The target was a Roadblock/LAMTOR2 domain-containing protein from Fibrobacterota, or possibly one domain of it. Its site consisted of a β-strand available for backbone pairing, with two helices alongside.

Target sequence: MRDLLEKALNKGLGVSFTTEGGFAVIRITKGTEVVASCSLGSADFRTSVEDSLQSLLLDLERKGL

Starting minibinder, 91 residues: DNLVLRVLPRPERRGYRLELIVQRPPGSRMPSAEALDFAWDLANGLAAVSPRFRTPEGAREGVRRFLRFLRSRARTAEQLRIYRRAAAGFQ

Initially, the binder's second strand paired with the target strand at V15 and F17. Its first helix laid W40 against target M1, L5, F17 and V49, and placed D37 in a salt bridge with target R2. All structures were computer models, and all binding effects were predicted from them rather than measured. Each step started from the best design so far, called the reference.

Step 1 introduced E19->W in the binder's second strand, and binding was predicted to weaken. E19 had hydrogen-bonded to target S16 and rested against S16 and T18. The variant could not be placed reliably, so a poor fit between the bulky indole and these small polar residues remained an inference.

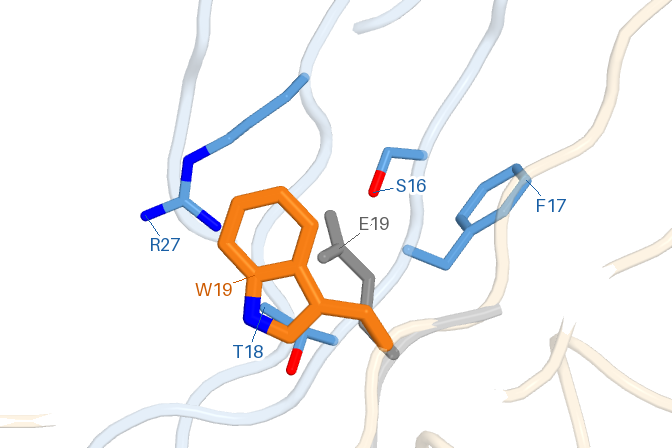
E19->W beside target S16, F17, T18 and R27, with the old side chain gray, the new one orange and target residues blue. These views use one predicted model apiece and draw its polar contacts as dashes; the description keeps to bonds found in a majority of the models.

Step 2 combined R10->Q, L18->F and A39->K, a large setback in predicted binding. Binder R10 had sat near the like-charged target R27, L18 had made a backbone hydrogen bond to target T18, and A39 had grazed target L5. No dependable complex emerged, and the damage could not be assigned to one edit.

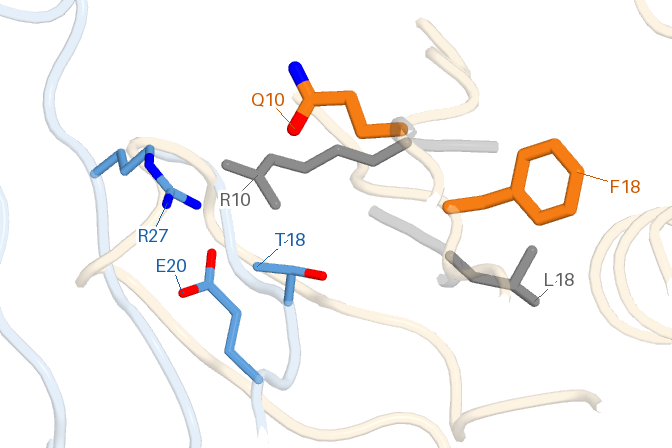
L18->F and R10->Q, overlaid on the earlier pose, with target T18, E20 and R27.

Step 3 tried R10->P, I21->A and A39->V, flagged as probably indistinguishable from the reference in modelled binding. Proline removed the charge near target R27, A21 settled against target S16, and V39 reached target L5. Binder V22, however, lost its packing against target F17, so gains and losses may have cancelled. The starting design remained the reference.

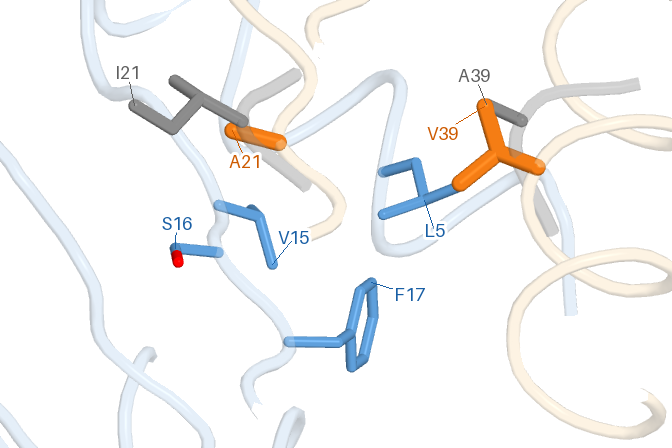
I21->A and A39->V with target L5, V15, S16 and F17.

Step 4 made V22->I, which conferred better predicted binding than the reference. Both residues, on the second strand, paired with the backbone of target V15 and leaned on F17. The contacts showed no difference, though the extra carbon may have filled this hydrophobic space more fully while keeping a strand-friendly branched shape. The edit was carried forward.

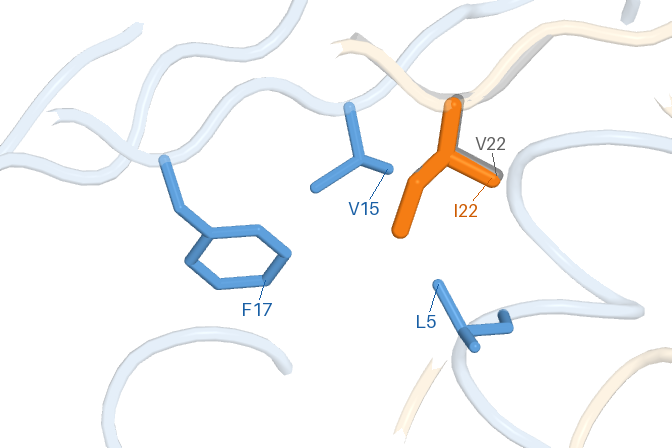
V22->I with target L5, V15 and F17.

When step 5 introduced R24->Q, D37->L and P51->N, binding was predicted to weaken sharply, and the binder's placement became uncertain. R24 had touched target L9 and hydrogen-bonded to its backbone, D37 had paired with target R2, and P51 had only brushed target T19. Losing the salt bridge was a plausible cause, but it was not tested alone.

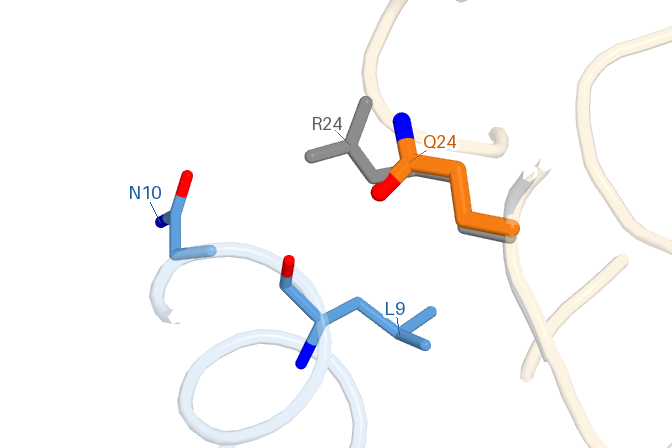
R24->Q with target L9 and N10.

Step 6, W40->F, was a loss in terms of predicted binding. From the first helix, tryptophan had spanned target M1, L5, F17, F45 and V49, whereas phenylalanine reached only M1. The smaller ring apparently could not bridge the target's strand and both helices.

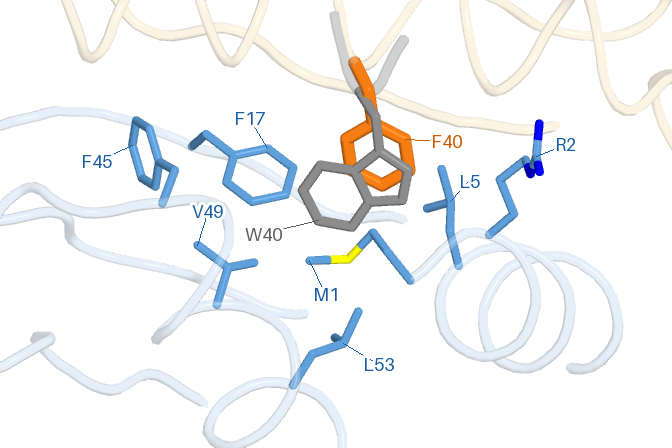
W40->F with target M1, R2, L5, F17, F45, V49 and L53.

Step 7 brought L20->Q, A43->Y and R54->A, flagged in the prediction as much tighter than the reference. Q20 kept the backbone bond to target F17 and added packing against it. Y43 extended beyond F17 to target F45 and V49, hydrogen-bonding to the F45 backbone. A54 skimmed target G21 and G22, where arginine had held no lasting contact. All three entered the reference, their separate contributions unresolved.

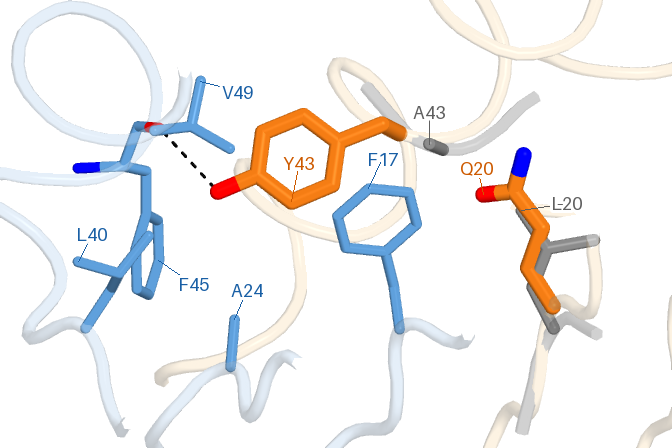
A43->Y and L20->Q with target F17, A24, L40, F45 and V49.

Judged against that reference, A54->E in step 8 diminished predicted binding. The light contact with target G21 and G22 disappeared, and binder L46 left target F17 and T19. A new salt bridge from binder R10 to target E20 did not compensate. Like arginine before it, glutamate found no steady partner, suggesting that a small residue suited the position better.

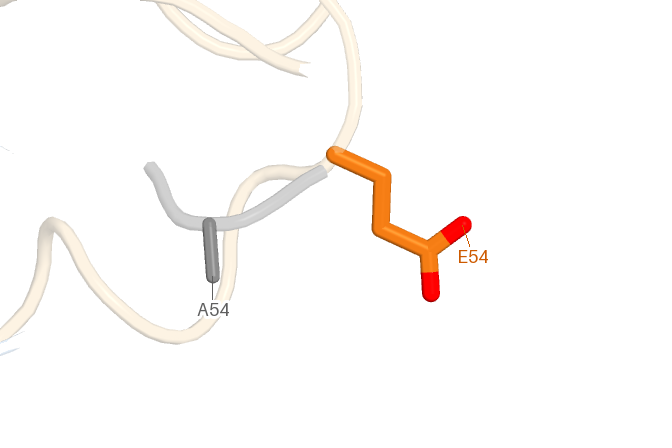
A54->E, with the old binder overlaid on the new pose and no target residue near enough to draw.

With A33->P introduced in step 9, binding was expected to weaken greatly. Proline still touched target R2, but binder Y43 lost its packing and hydrogen bond with target F45, and L18 lost a hydrogen bond to target T19. The rigid residue may have shifted how the first helix lay.

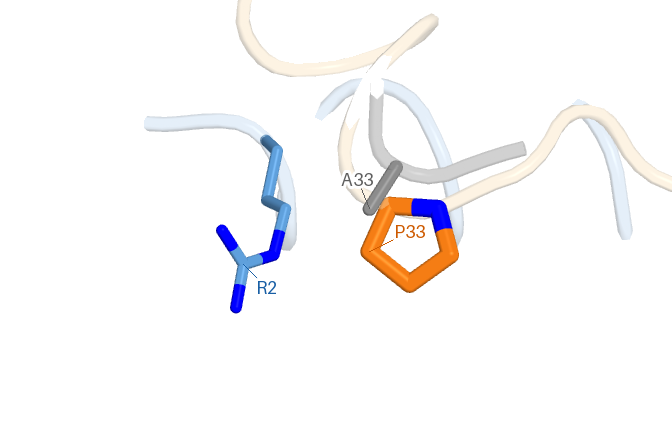
A33->P with target R2.

Step 10, Q20->I, moved predicted binding a long way backward. The backbone bond to target F17 survived, but packing against that residue did not, and binder Y43 and S50 each lost a contact with target F45. A side chain branched near the backbone perhaps fitted poorly while the bulky Y43 also bordered F17.

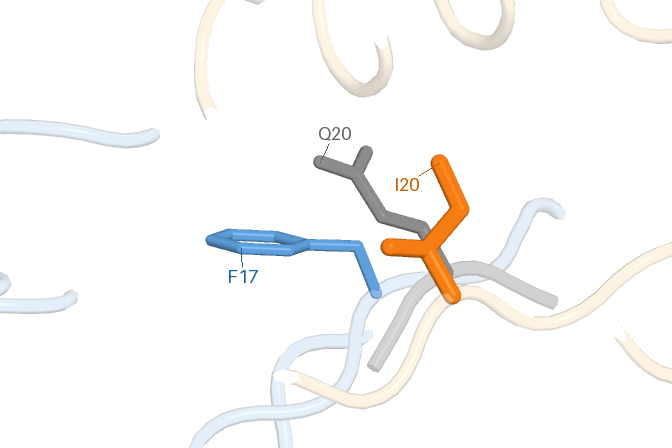
Q20->I with target F17.

Step 11 made the reversion Y43->A, flagged as probably tighter in the model. Alanine kept only the contact with target F17, but binder W40 gained target R2 and E50, and D37 added packing against R2. Removing the ring may have let the helix settle more favorably, despite some lost contacts. This became the reference, and implied that the gain in step 7 had not required tyrosine.

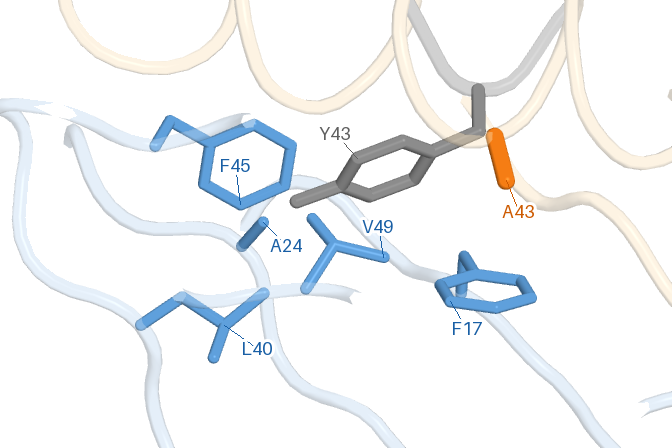
Y43->A with target F17, A24, L40, F45 and V49.

Against the new reference, I21->K in step 12 conferred no change in predicted binding and was not kept. Either side chain merely grazed target V15 and S16. Together with the alanine in step 3, this suggested a tolerant strand position.

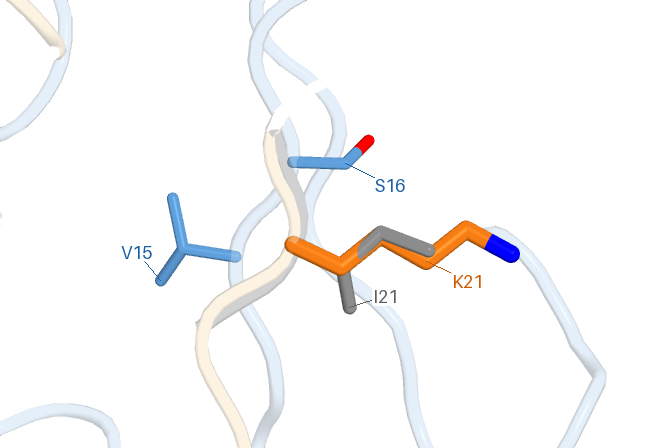
I21->K with target V15 and S16.

Once step 13 introduced A48->I, computed binding weakened greatly. Alanine, in the first helix, had brushed target F45, while isoleucine held no stable target contact. Binder L18 lost packing and a hydrogen bond at target T19, and W40 lost target R2. The added bulk may have disturbed the interface indirectly.

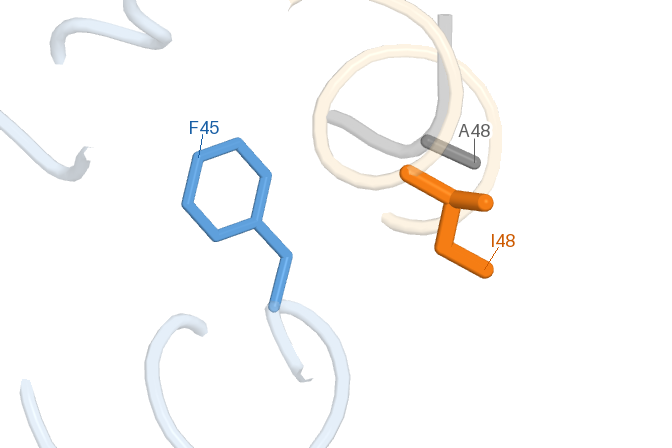
A48->I with target F45.

Step 14 combined Q20->I, P26->R and S50->A, neither a gain nor a loss in predicted binding. Loop position 26 stayed off the target, and A50 covered target F23 and A24 as serine had. Unlike in step 10, I20 packed against target F17. The absence of Y43 may have made room, although the accompanying edits could also have compensated. None was retained.

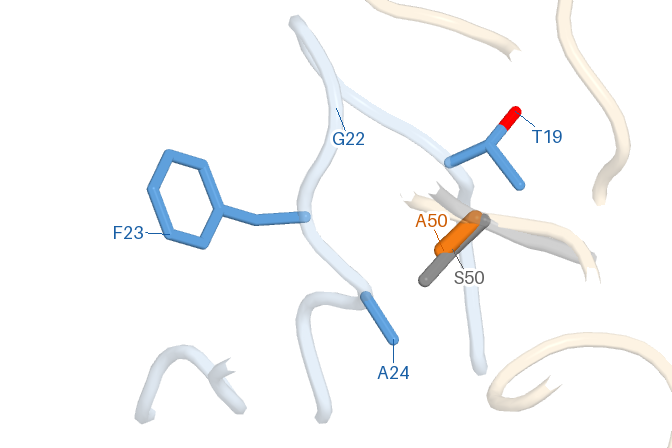
S50->A with target T19, G22, F23 and A24.

Step 15, L18->I, was flagged as probably equivalent in modelled binding and set aside. Both isomers lay against target T19 and made the same hydrogen bonds to it. Those bonds used the binder's backbone, which likely explained the tolerance.

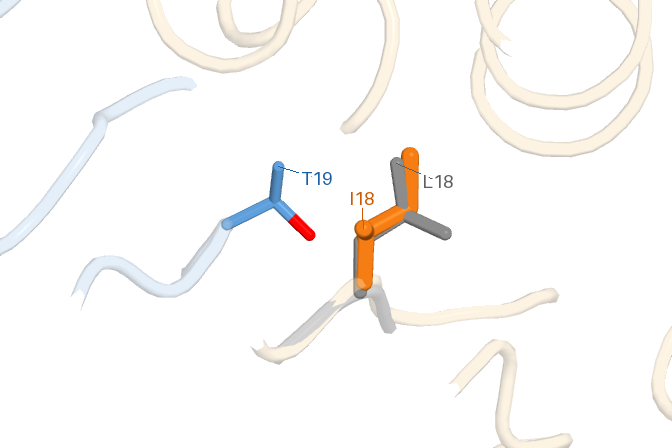
L18->I with target T19.

Judged against the reference, F53->M in step 16 left predicted binding unchanged. Methionine took over the packing against target T19, so an aromatic ring seemed unnecessary there. Binder A54 gained a backbone bond to target G21 without evident benefit, and the reference stood.

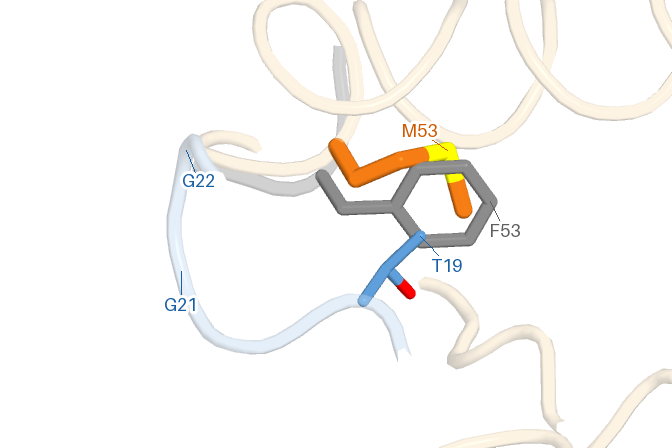
F53->M with target T19, G21 and G22.

When Q20->Y went in at step 17, binding was predicted to fall steeply. Tyrosine preserved the backbone bond to target F17 but lost the packing, and binder L18 lost its hydrogen bonds and packing with target T19. The large ring seemed to pry that part of the strand pairing open.

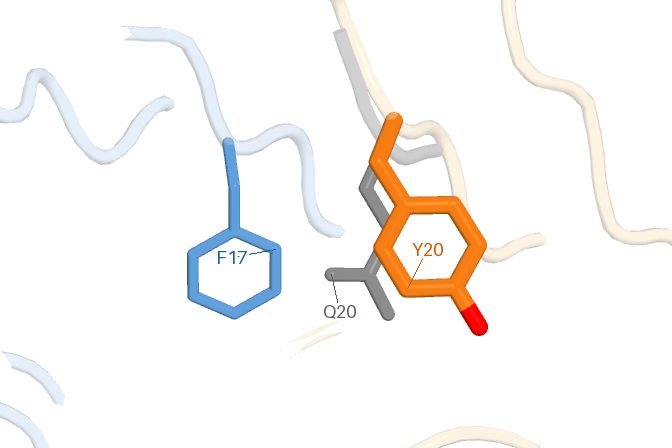
Q20->Y with target F17.

Step 18, R17->L, was neutral in terms of predicted binding and was not adopted. Leucine rested on target T18 and T19, which arginine had only skimmed. Extra hydrophobic contact with these polar threonines apparently offered little.

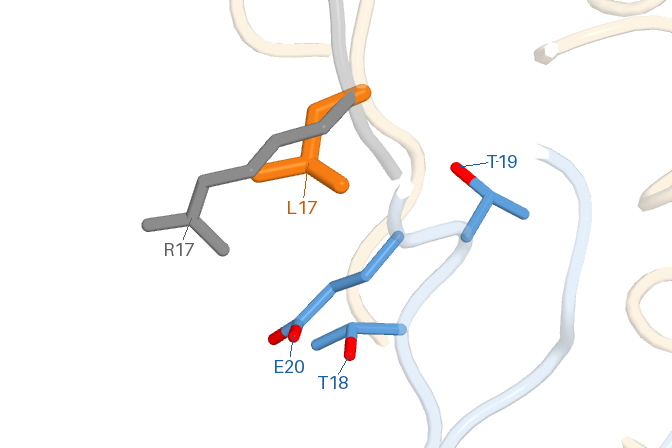
R17->L with target T18, T19 and E20.

Step 19 tried Q20->M, flagged as probably level with the reference in predicted binding. Methionine kept the backbone bond to target F17 without the packing, while binder R17 gained a salt bridge to target E20. Packing against F17 therefore did not alone explain position 20, and a flexible, unbranched shape may have mattered more. Glutamine stayed.

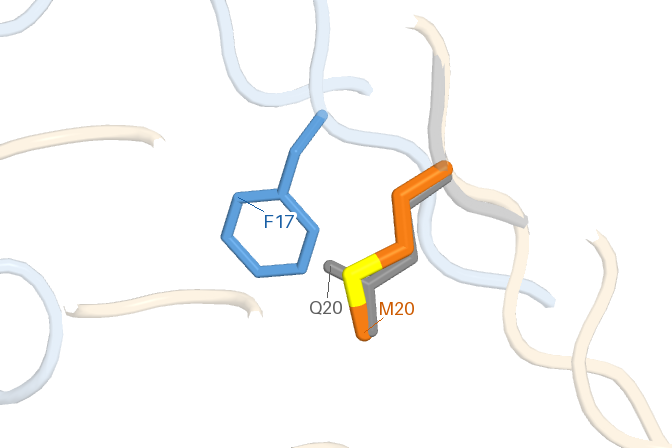
Q20->M with target F17.

The best design was the reference from step 11, carrying L20->Q, V22->I and R54->A. It was predicted to bind far better than the start, with a confidently modelled interface.

Final sequence: DNLVLRVLPRPERRGYRLEQIIQRPPGSRMPSAEALDFAWDLANGLAAVSPRFATPEGAREGVRRFLRFLRSRARTAEQLRIYRRAAAGFQ

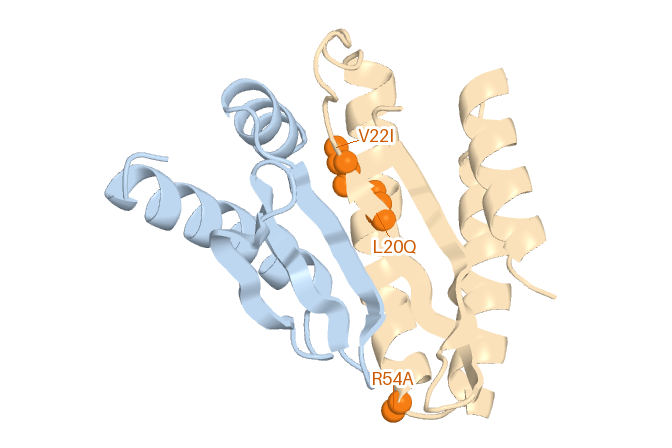
The final complex, with the target pale blue, the binder pale orange and side chains differing from the start as orange spheres.

Overall, the predictions favored a binder strand whose positions 18, 20 and 22 paired with the backbone of target T19, F17 and V15. Leucine or isoleucine served at 18, and isoleucine outperformed valine at 22. Position 20 accepted flexible glutamine or methionine, with isoleucine depending on context. On the binder helix, they favored tryptophan at 40 to span the hydrophobic surface between the target helices, and small alanines at 43, 48 and 54. D37 supplied a countercharge to target R2, and either phenylalanine or methionine at 53 covered target T19.

The predictions argued against large aromatics at binder positions 19 and 20, proline at 33, a smaller ring at 40, added bulk at 43 or 48, and glutamate at 54. Preserving the strand pairing and the fit of the helix appeared to matter more than adding contacts from any one side chain.